# Shaping a minibinder against TsaE

The target was the tRNA threonylcarbamoyladenosine biosynthesis protein TsaE from Cyanophyceae.

Target sequence: MQVWLPSPHATWSLGYRLAGCLPAGTVLQLSGPLGSGKTTLVQGLAAGLGIADDVVSPTFTLAQEFPEGRLPLYHLDLYRLDPDEVEALHPELYWQEMPAGLVAIEWPERLRTPPPEGMGVVLEMVDQGRRATITGPAVSACLTSLDGLTGPQSQGKT

Starting binder: MLPPLDPESARRYLKAEARKSSSGGSRRREVVLIRPPSGRPFPVQFEVSLRPGSRRPRATIYRVR

Predicted starting complex, target first:
Amino acid sequence: MQVWLPSPHATWSLGYRLAGCLPAGTVLQLSGPLGSGKTTLVQGLAAGLGIADDVVSPTFTLAQEFPEGRLPLYHLDLYRLDPDEVEALHPELYWQEMPAGLVAIEWPERLRTPPPEGMGVVLEMVDQGRRATITGPAVSACLTSLDGLTGPQSQGKT
Amino acid sequence: MLPPLDPESARRYLKAEARKSSSGGSRRREVVLIRPPSGRPFPVQFEVSLRPGSRRPRATIYRVR
């Protein structure tokens, strides 16, 4: 499934809608270069869960927990860590032991052990805006929620 | 005296300490030295906070330097 994201608000709105349809326990893996909108998508996700606090830029932040929404949100940004450093933080506790919520992982390529299948979102920079490629078993739970965003025509590079 | 805290133990300890506060909220911080299987140990700060009236502590983990 591909979604055209012409503005940062469109990226935020994608996150907002995903919060409405993703089941508790879903691990959302977010990939793409710096500036592709991964954190903006997580901010939308948090808003869709009713989390009042803003998700801040994760410049030095490795993990944030937001327990107060409709579901807990666990936001991991692994950009600054190599795989051995990531392993030493035991990120798997967020989908194995913590209260079931949504886990949003930026830079999931830094994980040695893949998390359970949930949803993958690949963000690409295109000539005008971004393109999101959405995959994984949780997509079927979100088809109705994404209908307005995923219309029959996507724009961007092929 | 105190053993080195691993990330899970640090999170549990700081959340338990935050819950001991009255309804006025709390914030606790601890620097933990993370020891990967290879490479250098590195410090992270665990900040655990509890908003006034909340029973759900939140943790934020920062890389320090």

All structures and binding effects described here were computed, and none was measured in a laboratory.

## Step 1

The binder received Arg11Lys, Arg51Lys and Arg58Glu. Helical Arg11 had touched the target's Glu65, Leu93 and Tyr94, Arg51 had paired with target Asp53, and Arg58 with target Asp53 and Glu68.

With these swaps, the starting design was predicted to remain the better binder, so it stayed the working design. The pose changed, and none of the new residues held a contact. Placing glutamate opposite acidic residues plausibly contributed.

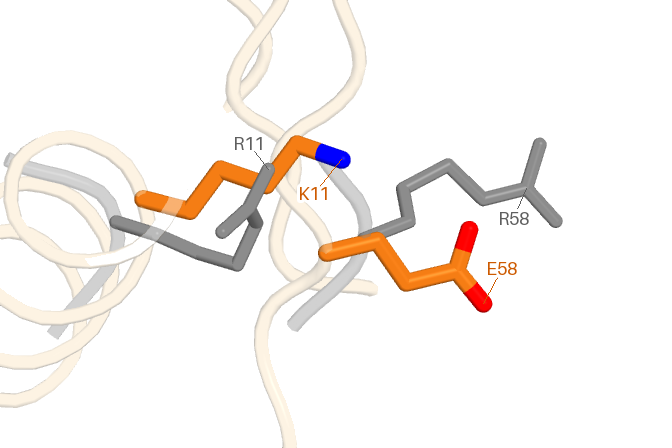
Arg58Glu and Arg11Lys, with the old binder laid onto the new pose: old side chains are gray and new ones orange, while target residues, blue elsewhere, are too distant to appear. Dashes in these pictures mark polar contacts in a single prediction; the discussion ignores those that don't recur across predictions.

## Step 2

Next came Pro37Val, Ala59Lys and Ile61Gln. Pro37 had rested against target Asp84. In the binder's third strand, Ala59 had made backbone hydrogen bonds with target Glu65, and Ile61 with target Leu62 and Ala63.

Under these swaps, predicted affinity moved downward. The binder shifted and all three positions disengaged. Polar side chains may suit this strand pairing poorly, especially beside target Leu62.

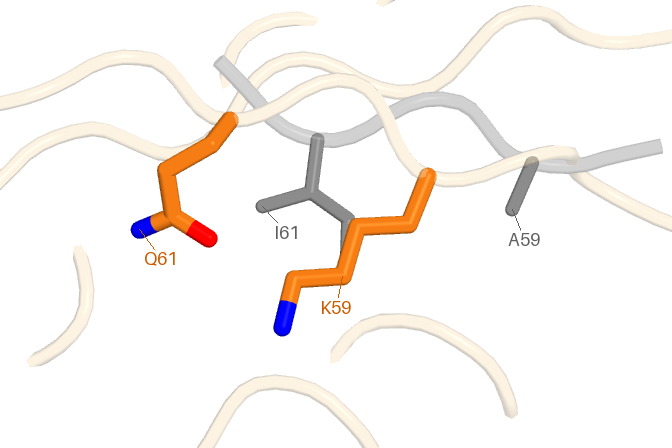
Ile61Gln and Ala59Lys, with the old binder overlaid on the new pose.

## Step 3

Arg55Pro changed a binder loop residue with no lasting contact, while Tyr62Glu replaced a third-strand ring lying against target Thr61.

Introducing the pair sharply lowered predicted affinity. Neither residue engaged the target in the altered pose. Losing the tyrosine or restricting the loop with proline could each have disturbed the strand.

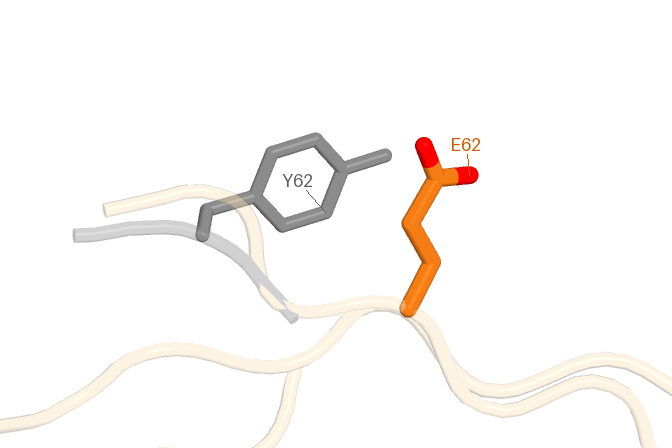
Tyr62Glu, with the old binder overlaid on the new pose.

## Step 4

This step combined Arg11Ser, Pro37Ala and Ser38Ala. Arg11 had formed a salt bridge with target Glu65, while loop residues Pro37 and Ser38 had met target Asp84, the serine through a hydrogen bond.

The working design came out as much the better binder in the prediction. The variant sat differently, with these contacts gone, perhaps because two separate attachment sites had been trimmed at once.

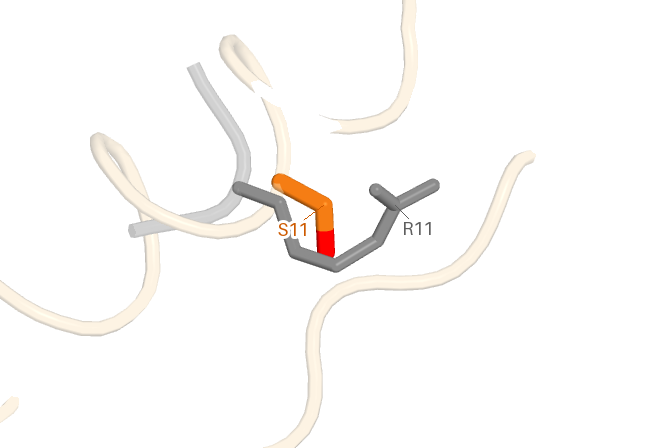
Arg11Ser, with the old binder overlaid on the new pose.

## Step 5

The binder took Arg56Tyr and Ala59Asn. Loop residue Arg56 had hydrogen-bonded to the backbone of target Pro67, and Ala59 had paired with target Glu65.

Under this pair, computed affinity fell. Both contacts vanished as the pose changed. Asparagine generally favors strands poorly and may have loosened the pairing, though the loss of arginine could also have mattered.

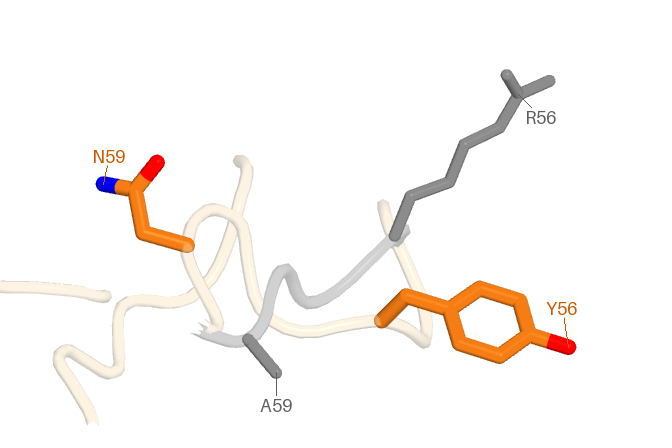
Ala59Asn and Arg56Tyr, with the old binder overlaid on the new pose.

## Step 6

Ser49Ile altered a second-strand binder residue with no stable target contact. Ala59Leu altered the backbone partner of target Glu65.

Introducing these swaps raised predicted affinity, and both entered the working design. Leu59 kept the backbone pairing and lay against Glu65, while binder Thr60 gained contact with target Gln64. Ile49 stayed clear of the target. Both new side chains suit strands and may have steadied the sheet, so neither alone earned the credit.

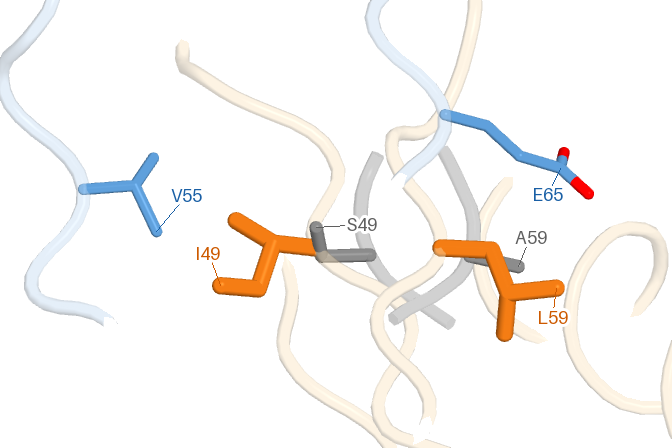
Ala59Leu and Ser49Ile, with target Val55 and Glu65.

## Step 7

The swaps were Lys15Thr and Tyr62Leu. Helical Lys15 had formed a salt bridge with target Glu65, and Tyr62 now lay against target Pro58.

The working design was predicted to bind far better than this variant. The binder moved, leaving both positions unengaged. Threonine lacks lysine's charge and reach, and leucine lacks a flat ring to set against proline, so either loss might have counted.

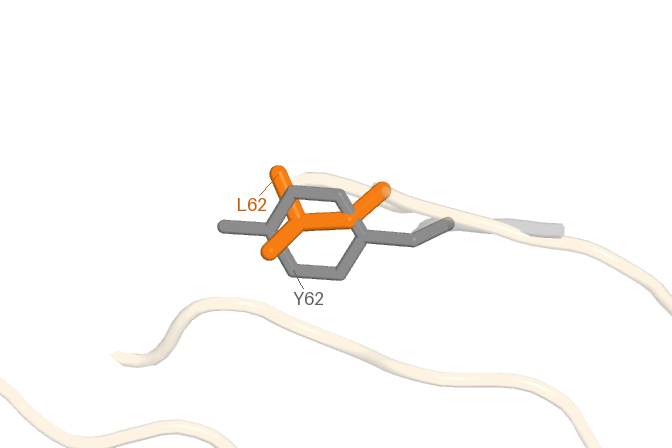
Tyr62Leu, with the old binder overlaid on the new pose.

## Step 8

Ile34Leu was paired with Leu59Asn. In the binder's first strand, Ile34 had nestled against target Ala88 and Leu89, while Leu59 had paired with target Glu65.

Under these swaps, predicted affinity dropped steeply. No reliable pose emerged, so new contacts could not be read. Asparagine at 59 had again accompanied a loss, but removing isoleucine's strand-friendly branching was another possible cause.

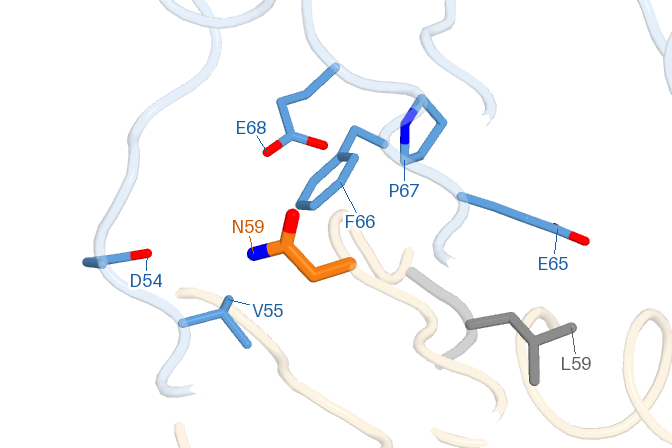
Leu59Asn overlaid on the earlier pose, with target Val55, Glu65 and Phe66 among the residues drawn.

## Step 9

This step tried Arg11Gln, Ile34Leu and Arg58Gly. In the working design, Arg11 met target Glu65 and Met98, and Ile34 met target Ala88 and Leu89. Arg58 bridged to target Asp54 and Glu68 beside Phe66 and Pro67.

Introducing the trio greatly lowered predicted affinity, and the binder's placement was uncertain. Removing two positive charges that faced acidic residues was a likely cost, and glycine may have slackened the strand.

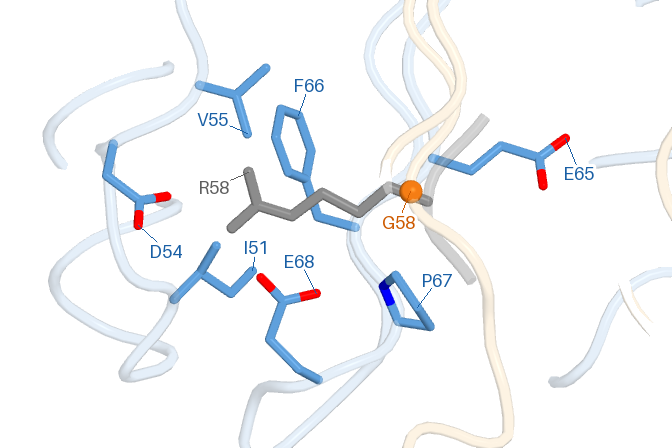
Arg58Gly overlaid on the earlier pose, with target Asp54, Phe66, Pro67 and Glu68 among the residues drawn.

## Step 10

Lys15Glu reversed the binder charge paired with target Glu65. Pro36Phe enlarged a loop residue touching target Asp84, Glu85 and Ala88.

The working design remained by far the better predicted binder. Glu15 found no partner, while Phe36 kept proline's neighbors. Target Leu89 traded binder Ile34 for Phe42, and binder Arg63 lost target Leu81. Repulsion from Glu65 and crowding by the ring were both plausible.

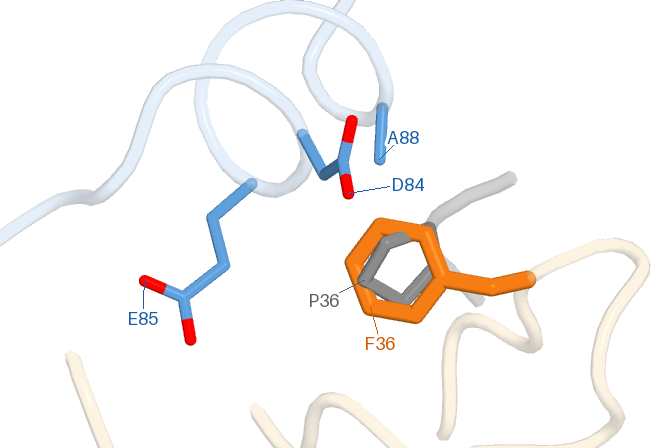
Pro36Phe, with target Asp84, Glu85 and Ala88.

## Step 11

The binder received Ser38Gly, Phe42Tyr and Arg63Gln. Ser38 had hydrogen-bonded to target Asp84, and second-strand Phe42 had covered target Leu81 and Glu85. Third-strand Arg63 had bonded to the target backbone at Phe60 and Arg80 and formed a salt bridge with Glu85.

Under these swaps, computed affinity fell a long way. All three positions lost contact in a different pose. Losing the well-connected arginine was a reasonable suspect, though it was not tested alone.

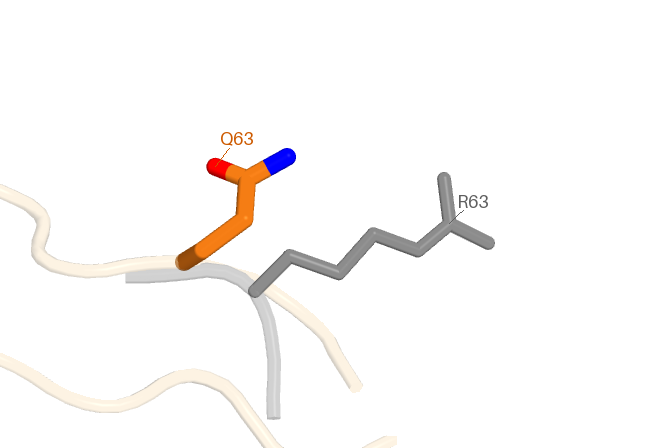
Arg63Gln, with the old binder overlaid on the new pose.

## Step 12

Next were Glu8Val, Ser22Thr and Pro37Arg. Helical Glu8 had only grazed target His90, loop residue Ser22 had no lasting contact, and Pro37 had brushed target Asp84 and Glu87.

Introducing them raised predicted affinity, and all three joined the working design. Val8 settled against His90, and Arg37 formed salt bridges with Asp84 and Glu87, despite target Arg112 nearby. Thr22 remained unengaged, and binder Arg51 lost a bridge to target Glu68. Better charge matching and closer helix contact probably outweighed that loss.

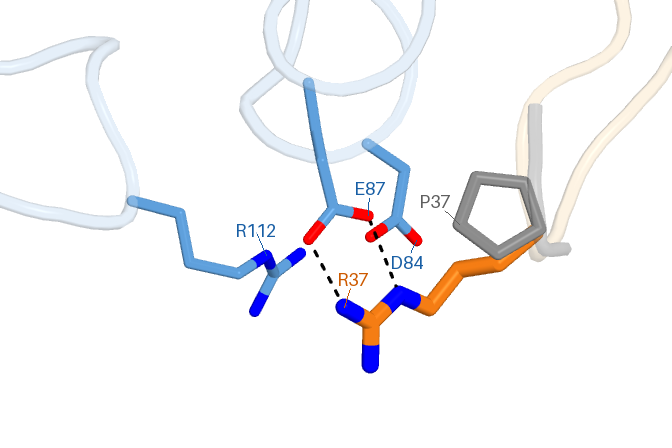
Pro37Arg, with target Asp84, Glu87 and Arg112.

## Step 13

Pro7Trp replaced a binder helix residue resting on target Leu89, and Ser38Tyr replaced a hydrogen-bond partner of target Asp84.

The working design was predicted to stay the better binder. Trp7 kept contact with Leu89 and bonded to its backbone, Tyr38 touched Asp84 without a hydrogen bond, and binder Pro36 gained target Ala88. These contacts did not clearly explain the decline.

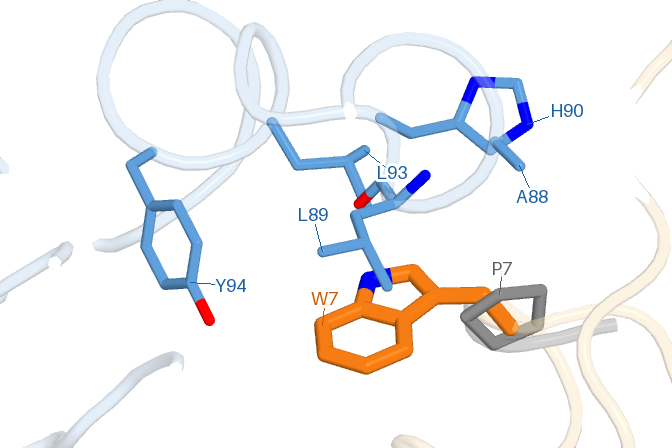
Pro7Trp, with target Ala88, Leu89, His90, Leu93 and Tyr94.

## Step 14

Arg12Glu and Arg19Leu changed two binder helix residues that had no persistent target contact.

Under this pair, predicted affinity hardly moved, and the working design was retained. Neither new residue reached the target, although binder Arg51 lost its bridge to target Asp53. Positive charge apparently mattered little where it had no partner.

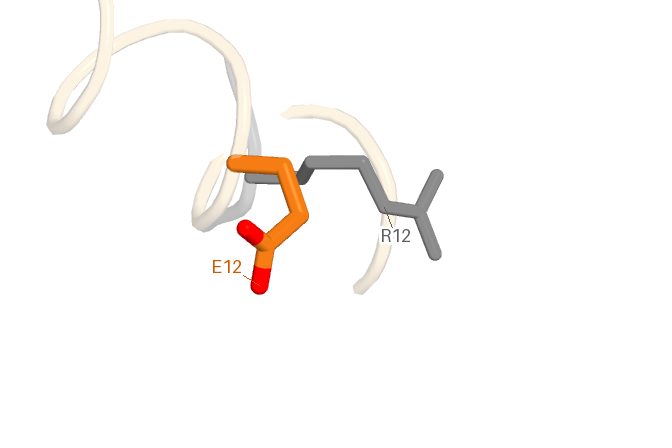
Arg12Glu, with no target residue near enough to draw.

## Step 15

The swaps were Val44Asp, Pro57Ile and Tyr62Phe. Second-strand Val44 had skimmed target Leu62, loop residue Pro57 had skimmed target Pro67, and Tyr62 had lain against target Pro58.

Introducing them sharply lowered predicted affinity and left no trustworthy pose. Aspartate in a strand near leucine may have been disruptive. The small change at 62 could not be cleared either, since every replacement there had accompanied a large loss.

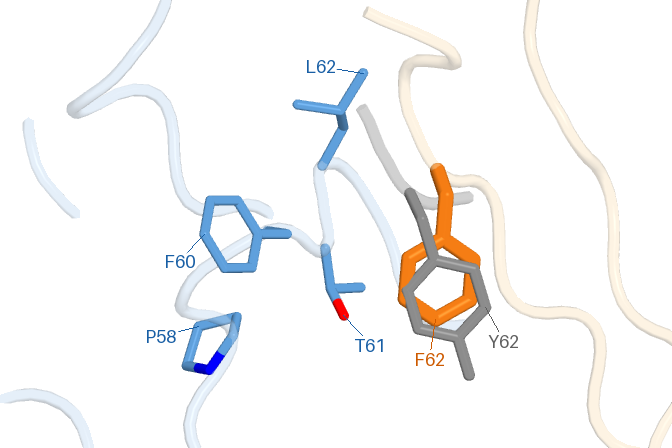
Tyr62Phe, with target Pro58, Phe60, Thr61 and Leu62.

## Step 16

The binder took Arg35Trp, Arg37Tyr and Arg63Tyr. Loop residue Arg35 had just reached target Ala88. Arg37 had bridged to target Asp84 and Glu87, and Arg63 to target Glu85.

The working design was modelled as much the stronger binder. Trp35 lay against Asp84 and Glu85, Tyr37 made only glancing contacts, and Tyr63 kept its backbone pairing but offered Glu85 just a hydrogen bond. Binder Ile34 lost target Ala88 and Leu89. Neutral rings seemed poor substitutes on this acidic helix, even with binder Arg65 now bridging to Glu85.

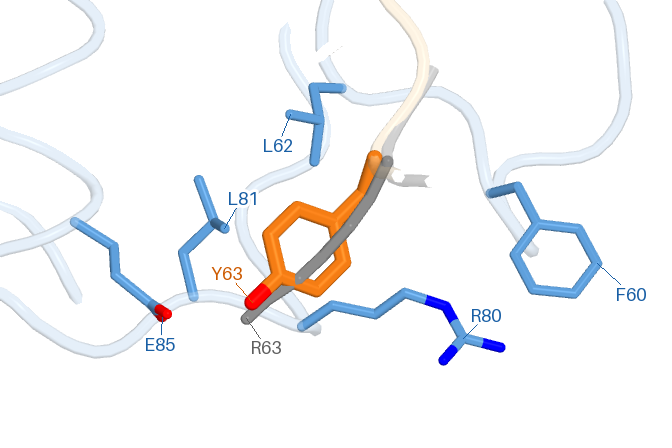
Arg63Tyr, with target Phe60, Leu62, Arg80, Leu81 and Glu85.

## Step 17

Arg35Gln and Pro36Thr altered the same binder loop. Arg35 had lightly touched target Ala88, and Pro36 had rested on target Asp84 and Glu85.

Under these swaps, predicted affinity held about level, and neither was kept. Both new residues preserved the old contacts. Binder Arg40 gained a bridge to target Asp82, while Ser38 lost its hydrogen bond to target Asp84. Threonine was probably compact enough to fill proline's place.

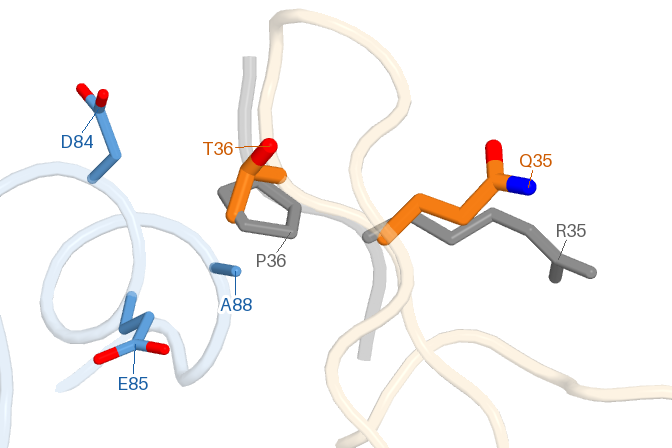
Pro36Thr and Arg35Gln, with target Asp84, Glu85 and Ala88.

## Step 18

Phe42Met was combined with Arg58Lys. Phe42 had covered target Leu81 and Glu85, and Arg58 had bridged to target Asp53 and Glu68 beside Phe66.

Introducing the pair left predicted affinity about the same, so the working design stood. Met42 covered the same patch. Lys58 lay along target Phe66 and Pro67 without salt bridges, and binder Ser54 gained a hydrogen bond to Glu68. Preserving nonpolar bulk at 42 and positive charge at 58 may have sufficed.

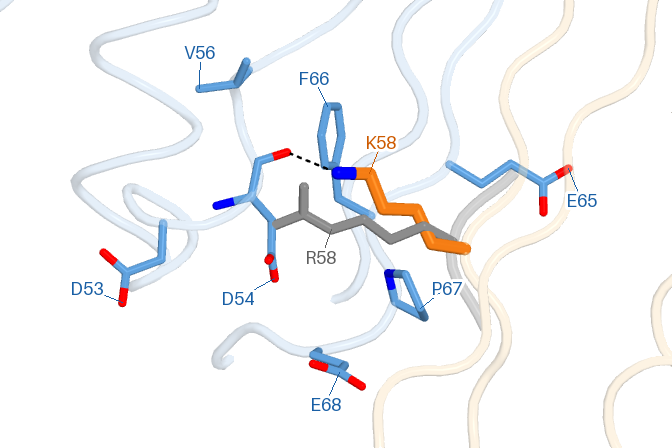
Arg58Lys, with target Asp53, Phe66, Pro67 and Glu68 among the residues drawn.

## Step 19

The binder received Ile34Trp, Arg37Tyr and Arg58Tyr. Ile34 had fitted against target Ala88 and Leu89. Arg37 had paired with target Asp84 and Glu87, and Arg58 with target Asp53 and Glu68.

The working design was predicted to bind far better. Trp34 kept only Ala88, Tyr37 disengaged, and Tyr58 hydrogen-bonded to Asp53 and Glu68. Binder Tyr62 also lost target Pro58. Those hydrogen bonds probably could not make up for lost charge and a poorer fit.

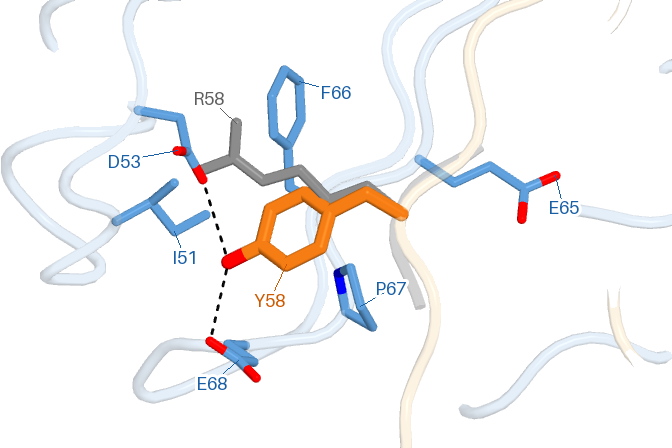
Arg58Tyr, with target Asp53, Phe66, Pro67 and Glu68 among the residues drawn.

## The resulting design

The best design came from step 12 and carried Glu8Val, Ser22Thr, Pro37Arg, Ser49Ile and Ala59Leu. It was predicted to bind far better than the start, with a confidently modelled interface.

Final sequence: MLPPLDPVSARRYLKAEARKSTSGGSRRREVVLIRPRSGRPFPVQFEVILRPGSRRPRLTIYRVR

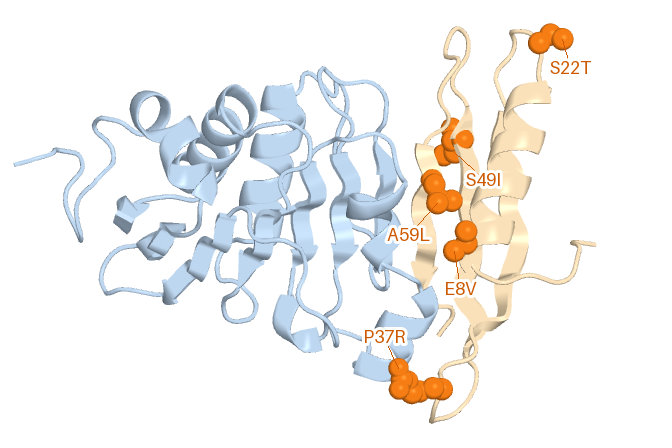
The final complex, with the target pale blue, the binder pale orange and side chains differing from the start as orange spheres.

## What the predictions favored

Because swaps always came in groups, these preferences are inferences. The predictions favored a binder strand, through Leu59, Ile61 and Arg63, pairing with the target backbone from Phe60 to Glu65. Nonpolar side chains suited 59 and 61, with tyrosine retained at 62 against target Pro58.

They also favored positive charge facing the target's acids: binder Arg11 and Lys15 at Glu65, Arg37 at Asp84 and Glu87, Arg63 at Glu85, and arginine or lysine at 58 near Asp53 and Glu68.

Against the target's helical surface, the preferred binder residues were Pro7, Val8 and Ile34 around Ala88, Leu89 and His90, and phenylalanine or methionine at 42 over Leu81. Compact residues suited 36 and 38, while 12, 19 and 35 tolerated change.

The predictions argued against acidic or neutral replacements for the paired positive charges, polar side chains at 59 and 61, and bulky rings at 7, 34 and 36 to 38.